# Shaping a nanobody against a type 4 pilus biogenesis protein

A tryptophan stands on one strand of this site, flanked by small alanines, nonpolar side chains and arginines. The target is a type 4 pilus biogenesis protein from Neisseriaceae, possibly a single domain of it, and the binder is a nanobody.

Target sequence: MMTTPDAPAKTLFLKIEDQAMLYHCYMPFLTHGGLFVPTEDLPDLGDEVFLSVEIGGENHVLPVRAAWINPARTSAQRPRGVGLAFGTQEACQKLKSLIEAELGNDIRSDRLTFTL

Starting nanobody: QVQLQESGGGLVQPGGSLRLSCAASGDISLFEIMGWYRQSPGKQRELVATIVRSGYIYHVYSVKGRFTISRENAKNAWYLQMNSLKPEDTGVYYCHALDEEFNVSWGQGTQVTVSS

This is the structural model for those sequences.
Amino acid sequence: MMTTPDAPAKTLFLKIEDQAMLYHCYMPFLTHGGLFVPTEDLPDLGDEVFLSVEIGGENHVLPVRAAWINPARTSAQRPRGVGLAFGTQEACQKLKSLIEAELGNDIRSDRLTFTL
Amino acid sequence: QVQLQESGGGLVQPGGSLRLSCAASGDISLFEIMGWYRQSPGKQRELVATIVRSGYIYHVYSVKGRFTISRENAKNAWYLQMNSLKPEDTGVYYCHALDEEFNVSWGQGTQVTVSS
């Protein structure tokens, strides 16, 4: 029996220390944005989890959904981890705006990220 | 919730081809992510190929040049053309989607067996 979605048990942690890491982790191809978390602790696709992310010394905690799995490291550009889709909640959309302001023109770059 | 159904699996000789189809009950033009995962016996489910809403396509390195993902929005379907099949491609292939409401759906899986 699948666990119910109203009982999330997991928080994933991400510290983004510079713009290069922010670029590699950001998932601009999702309508509401998302962040990839390199981690050994993989949820299942579709799981609702919390993301605790530190950017520029500021911590953000938001509900997200697992939308992308790299199950094993296949190259330096493809670490093991999970891509987390943002929802429409205000906290998610404020963070999306902050990230996109920081990345600027890099949002349209075709350089590889950890996902696309 | 969107329902997904795979078809097109089967037994094929090495070097052969198969075309997998995923039919969706919803309007796929609104989906954020459409794709294919596979699972070999005793291994974790792994990403094979993805097409995102904007049309960007990703293929995992091991299938690049041999497999091609595509979609037909008018038919609410996406496909995996698999050429030059190898025994290591054997597994259960699942289609998956992230819909416009951030729900993740999976198909039931279709068996692909590559063996002489």
């Amino acid at each position: 029996m699948m666990t119910t979605p109203d009982a999330p048990a997991k928080t994933l942690f991400l510290k983004i220390e510079d713009q290069a890491m922010l670029y590699h982790c950001y998932m601009p191809f999702l309508t509401h944005g998302g962040l990839f978390v390199p981690t050994e602790d993989l949820p299942d696709l579709g799981d609702e989890v919390f993301l605790s992310v530190e950017i520029g010394g500021e911590n953000h905690v938001l509900p997200v959904r697992a939308a992308w799995i790299n199950p094993a490291r296949t190259s330096a550009q493809r670490p093991r981890g999970v891509g987390l889709a943002f929802g429409t909640q205000e906290a998610c959309q404020k963070l999306k705006s902050l990230i996109e302001a920081e990345l600027g023109n890099d949002i349209r770059s075709d350089r590889l990220t950890f996902t696309l | 919730q969107v329902q997904l159904q795979e078809s097109g699996g089967g037994l094929v000789q090495p070097g052969g081809s198969l075309r997998l189809s995923c039919a969706a009950s919803g309007d796929i033009s609104l989906f954020e992510i459409m794709g294919w995962y596979r699972q070999s016996p005793g291994k974790q489910r792994e990403l094979v190929a993805t097409i995102v809403r904007s049309g960007y396509i990703y293929h995992v390195y091991s299938v690049k040049g041999r497999f091609t993902i595509s979609r037909e929005n008018a038919k609410n379907a996406w496909y995996l053309q698999m050429n030059s099949l190898k025994p290591e491609d054997t597994g259960v292939y699942y289609c998956h989607a992230l819909d416009e409401e951030f729900n993740v759906s999976w198909g039931q899986g279709t068996q692909v067996t590559v063996s002489s």

All structures here are modeled, and every effect on binding is a prediction drawn from them, not a measurement. Numbering is sequential along each chain, not by an antibody scheme. Each step is compared with the parent sequence, the best design so far.

## CDR1 and CDR2 by the target's F29 loop

What happens to binding with I33V in CDR1? It likely drops sharply. The binder's I33 rests on the target's L30 and A67, but with valine no reliable pose emerges. Valine is only one carbon smaller, which suggests this nonpolar spot needs a close fit.

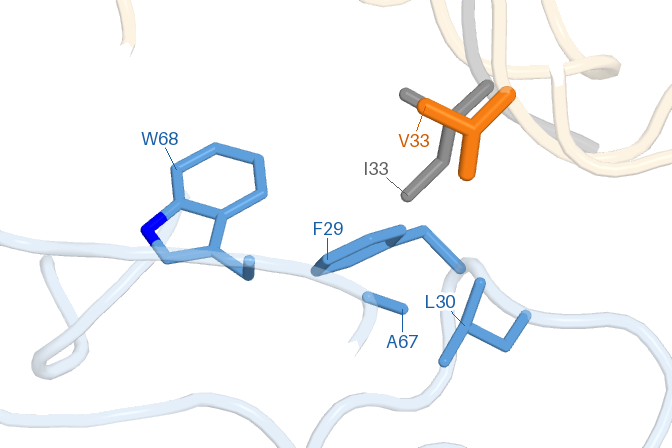
Close-up of I33V near target F29, L30, A67 and W68, with the old side chain gray, the new one orange and target residues blue. Dashes in these pictures mark polar contacts in a single prediction; the text goes by what most predictions agree on, which may be fewer bonds.

Do S54N and I57V in CDR2 increase binding, decrease it or leave it unchanged? The prediction is a large increase. Neither old residue holds a steady contact, while N54 grazes the target's F29 and V57 its L116. Such faint contacts hardly explain the gain. Both changes enter the parent sequence.

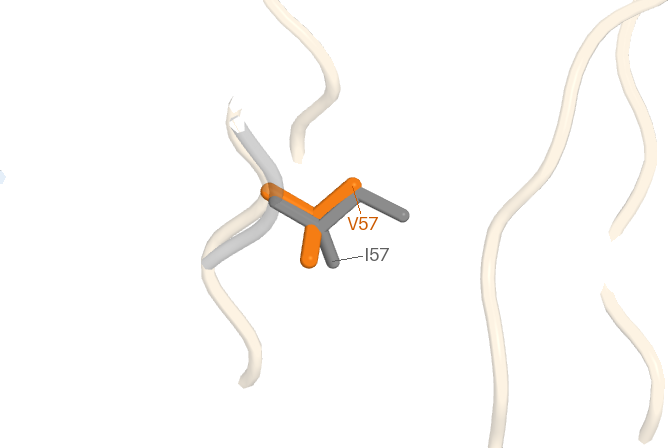
Close-up of I57V, with no target residue near enough to draw.

How do V52T in CDR2 and E101D in CDR3 affect binding strength? Predicted strength falls steeply. V52 lies against the target's F29 and L116, whereas the more polar threonine keeps only F29. The backbone hydrogen bond from position 101 to the target's R65 disappears, as does N103's bond to it. Either change could be responsible.

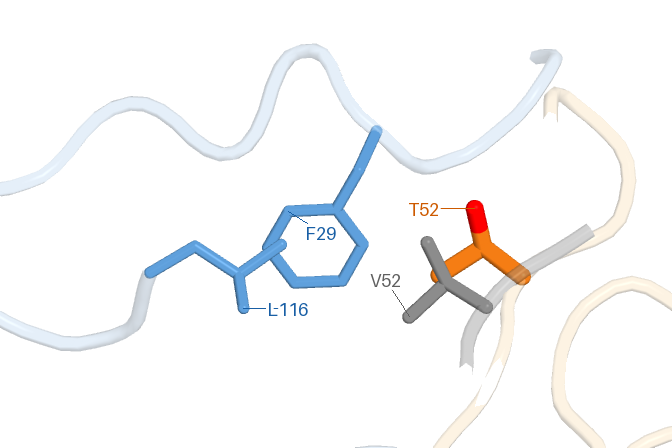
Close-up of V52T with target F29 and L116.

## CDR3 and its neighbors around the target's R65 strand

Is N103E an upgrade? No, it is a large predicted downgrade. Glutamate replaces a hydrogen bond to the target's R65 with a salt bridge. However, the binder's E101 and F102 lose their contacts with R65, and L98 leaves the target's A67. The charge pair seems to cost the loop its wider fit.

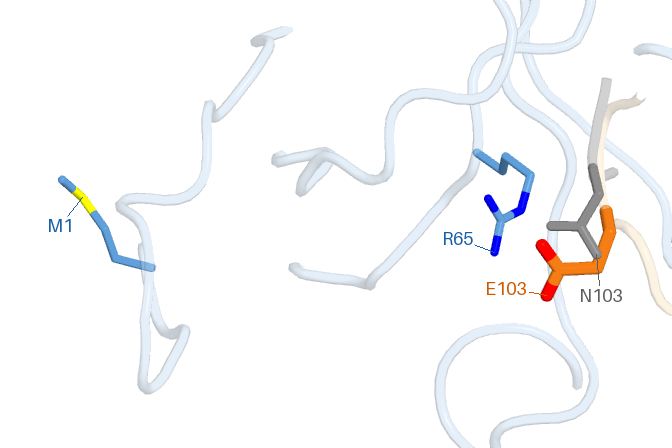
Close-up of N103E with target M1 and R65.

What happens to binding with Y56V and L98F? It likely goes down. V56 sits more firmly on the target's L116 than tyrosine does, and F98 spreads from the target's A67 onto R65 and A85. Meanwhile, the binder's F102 loses A85, and E101 and N103 lose their bonds to R65. The added ring may crowd its own loop, though neither change is tested alone.

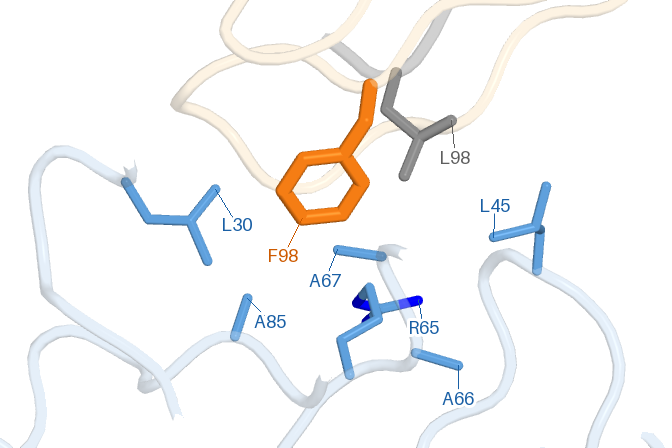
Close-up of L98F with target L30, L45, R65, A66, A67 and A85.

Is binding increased, decreased or unchanged by I33K and F102Y? It is greatly decreased in the prediction. In the parent sequence, I33 and F102 share the target's L30 and A67, with F102 also covering R65 and A85. The variant finds no dependable pose. A charge and a hydroxyl plausibly both suit this greasy patch poorly.

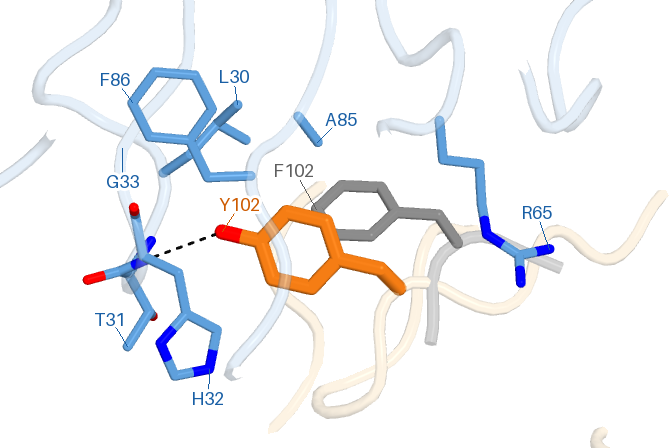
Close-up of F102Y with target L30, T31, H32, G33, R65, A85 and F86.

What impact do Y58W and L98E have on binding strength? It is expected to decrease greatly. W58 keeps tyrosine's contacts with the target's W68, R78 and L116, and adds a hydrogen bond to the T115 backbone. E98 still meets the target's A67, but an alanine offers its charge no partner. That mismatch is a plausible, unproven cause.

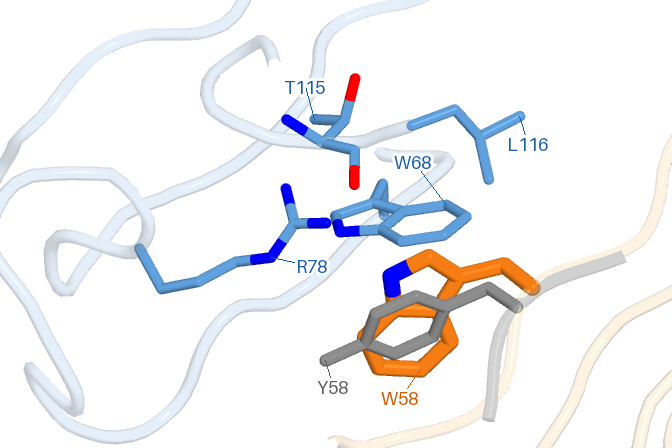
Close-up of Y58W with target W68, R78, T115 and L116.

Are I33T and Y56R an upgrade? No, the model makes them a downgrade. R56 leans on the target's L116 and hydrogen bonds to its backbone, where tyrosine only brushes it. But T33 scarcely reaches the target's L30 and A67, and the binder's E101 and F102 lose contacts with R65. As with valine, a smaller residue at 33 may leave the patch underfilled.

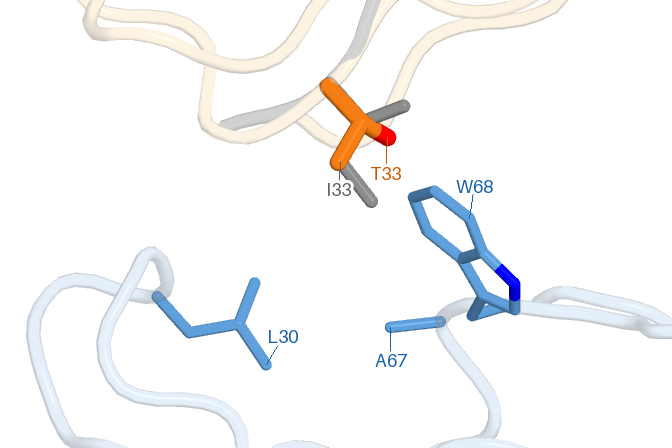
Close-up of I33T with target L30, A67 and W68.

What happens to binding with F102Y alone? It likely goes far down. Tyrosine gains hydrogen bonds to the target's H32 and R65 but gives up phenylalanine's packing on L30, R65 and A67. The binder's L98, E101 and N103 also lose contacts. The hydroxyl apparently draws the ring out of its nonpolar seat.

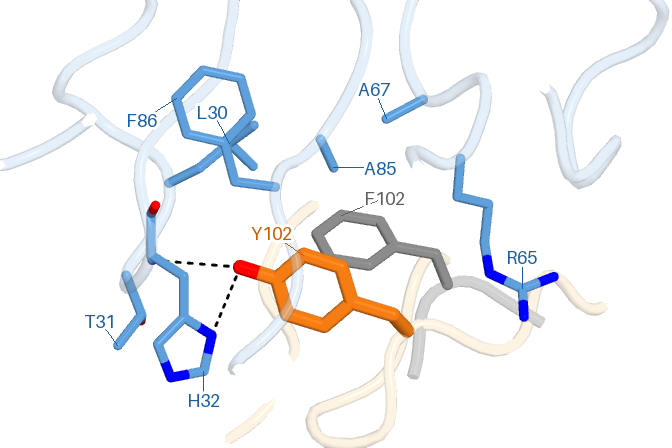
Close-up of F102Y with target L30, T31, H32, R65, A67, A85 and F86.

## CDR2 by the target's C terminus

Does Y58D increase binding, decrease it or leave it unchanged? It increases predicted binding. Aspartate gives up tyrosine's contact with the target's W68, keeps L116, and turns packing against R78 into a salt bridge. Unlike N103E, it forms a charge pair with no loss of contacts elsewhere, which may explain the benefit. D58 joins the parent sequence.

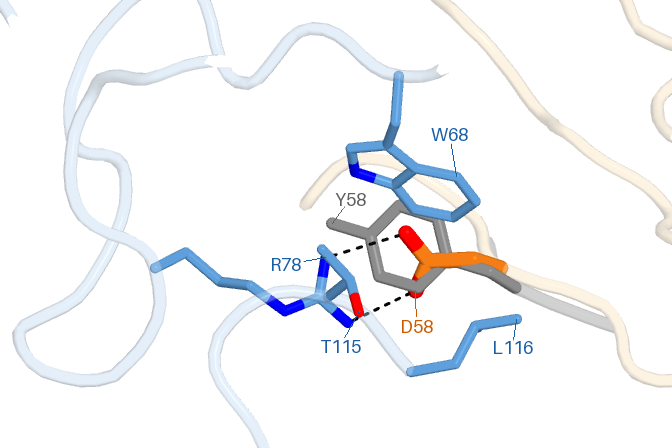
Close-up of Y58D with target W68, R78, T115 and L116.

How do R53K and Y56R affect binding strength? Computed strength increases. K53 preserves arginine's hydrogen bond to the target's T31, while R56 turns a glancing touch on L116 into real packing. L116 ends the target chain, so its carboxylate may welcome a positive neighbor. The credit cannot be divided, and both changes are carried forward.

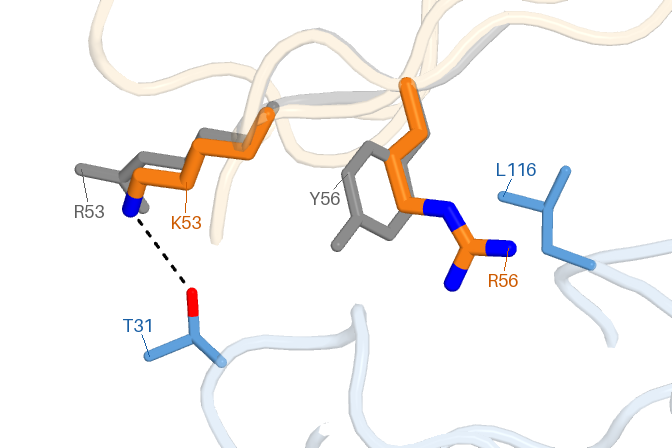
Close-up of R53K and Y56R with target T31 and L116.

## The rim and the central patch

Is H96Y in CDR3 an upgrade? No, it is more of a sidegrade in the model. Tyrosine settles against the target's L45, which histidine only skims. The binder's Y37 and V104 already cover that leucine, so more contact may add little. H96 stays.

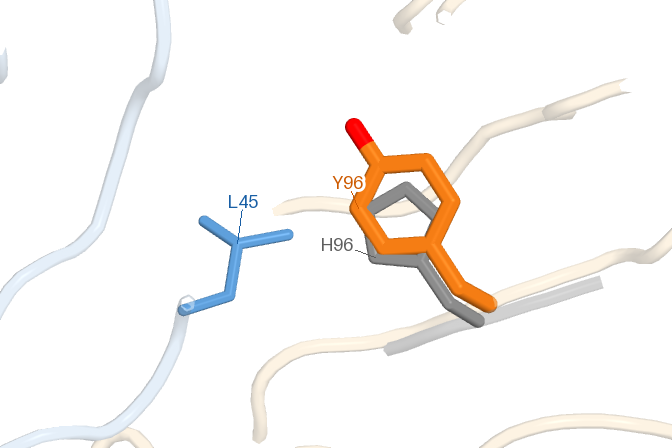
Close-up of H96Y with target L45.

What happens to binding with K53R and L98V? It likely falls a long way. R53 still bonds to the target's T31, and V98 still meets A67. Yet the binder's F102 slips from L30 and R65 toward H32, and E101 loses its bond to R65. Since earlier parent sequences carry R53, the shorter valine is the likelier culprit.

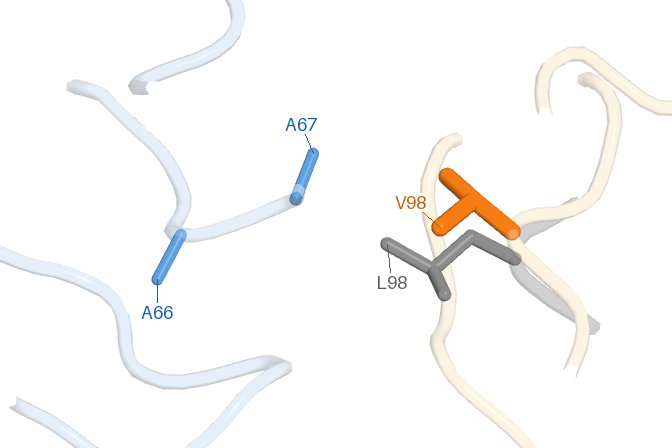
Close-up of L98V with target A66 and A67.

Is binding increased, decreased or unchanged by V57I? It is predicted to be about unchanged. Both residues just graze the target's L116, and V57 stays. This reversal hints that S54N drives the earlier paired gain, although the surrounding residues now differ.

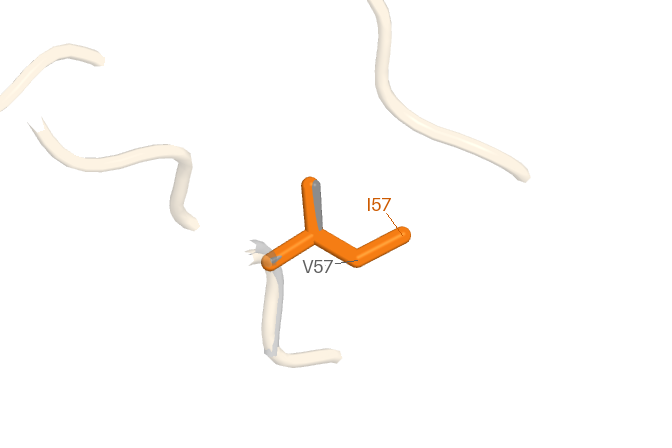
Close-up of V57I, with no target residue within drawing range.

What impact do L98P and F102W have on binding strength? Predicted strength decreases drastically. L98 and F102 both cover the target's A67 in the parent sequence, but the variant has no credible pose. Proline constrains the backbone and tryptophan demands more room, so either could upset CDR3.

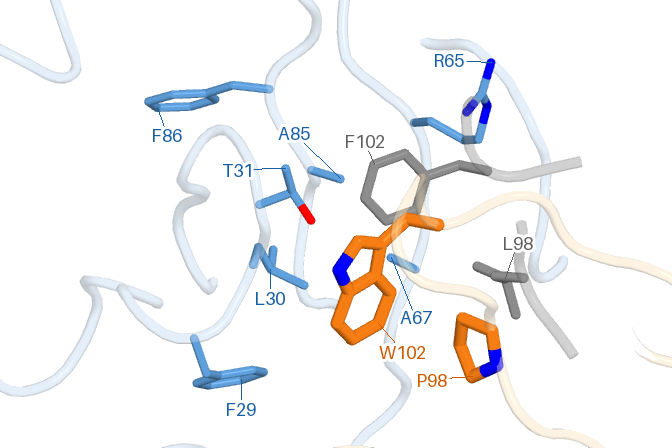
Close-up of F102W and L98P with target F29, L30, T31, R65, A67, A85 and F86.

Are I33L and D58Q an upgrade? No, they are a large computed downgrade. L33 leaves the target's L30 and A67 for W68, and neutral Q58 touches W68 and R78 without the salt bridge. The binder's framework gains contacts, but K53 loses the target's T31 and F102 loses L30. Both changes remove interactions that appear useful.

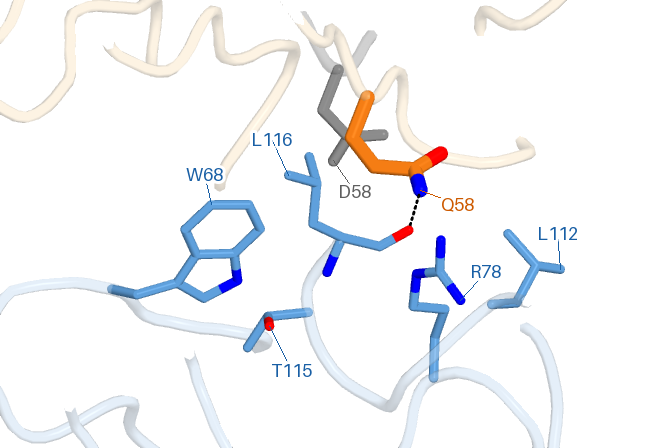
Close-up of D58Q with target W68, R78, L112, T115 and L116.

What happens to binding with L98P alone? It likely plunges. Leucine's contact with the target's A67 gives way to a model with no trustworthy pose. Proline is thus sufficient to unsettle the design, probably by distorting CDR3, and the effect of F102W remains unknown.

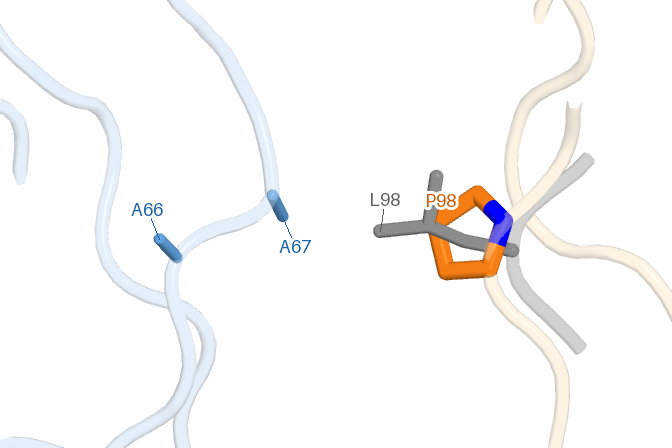
Close-up of L98P laid onto the earlier design's pose, with target A66 and A67.

Do I33L and V104I increase binding, decrease it or leave it unchanged? A large decrease is predicted. L33 only skims the target's F29, L30, A67 and W68, and position 104 moves from the target's L45 to G46. The pose shifts, and the binder's K53, L98 and E101 lose contacts. Branching shape seems to matter, though neither change is isolated.

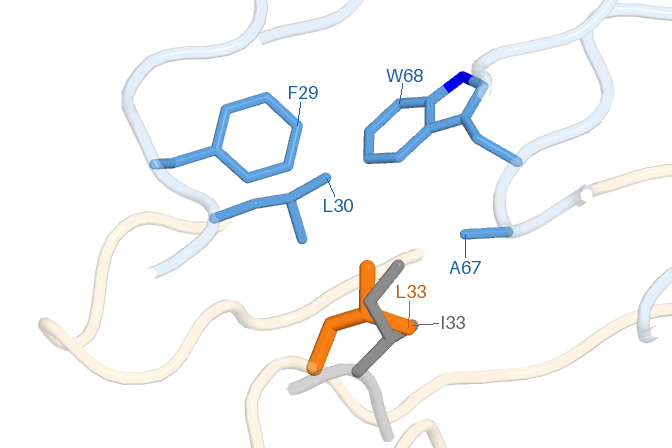
Close-up of I33L with target F29, L30, A67 and W68.

## The whole interface

The best design carries R53K, S54N, Y56R, I57V and Y58D, all in CDR2. It is predicted to bind far better than the starting nanobody, with a confidently modeled interface.

Final nanobody: QVQLQESGGGLVQPGGSLRLSCAASGDISLFEIMGWYRQSPGKQRELVATIVKNGRVDHVYSVKGRFTISRENAKNAWYLQMNSLKPEDTGVYYCHALDEEFNVSWGQGTQVTVSS

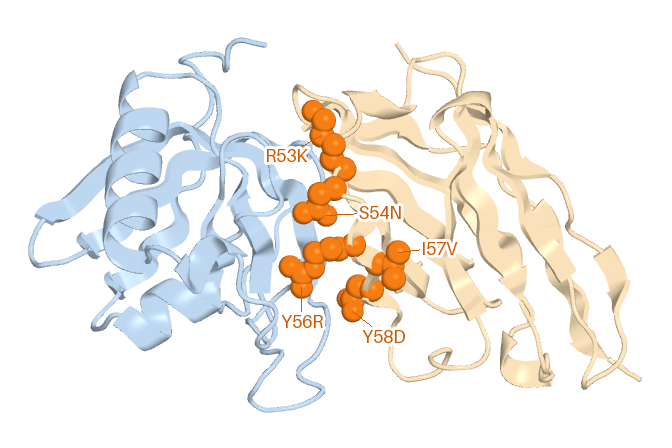
The final complex, with the target pale blue, the binder pale orange and the side chains that differ from the start as orange spheres.

What does this target want from a binder? The predictions favor closely fitted nonpolar residues on its L30, A67 and A85 patch: isoleucine at binder position 33, leucine at 98 and phenylalanine at 102. Beside them, the target's R65 takes hydrogen bonds from the binder's E101 backbone and neutral N103.

Around that center, the favored design puts E32 and K53 on the target's T31, T50 on W68, V52 on F29 and L116, and Y37 and V104 on L45. In CDR2, the predictions favor aspartate at 58 facing the target's R78, along with N54 and the K53 and R56 pair. Binder positions 57 and 96 tolerate the similar residues tried.

The predictions argue against shrinking or reshaping I33, adding a hydroxyl at 102, placing proline at 98 or putting glutamate at 103. A new hydrogen bond or salt bridge appears to be a poor trade when it displaces the central packing.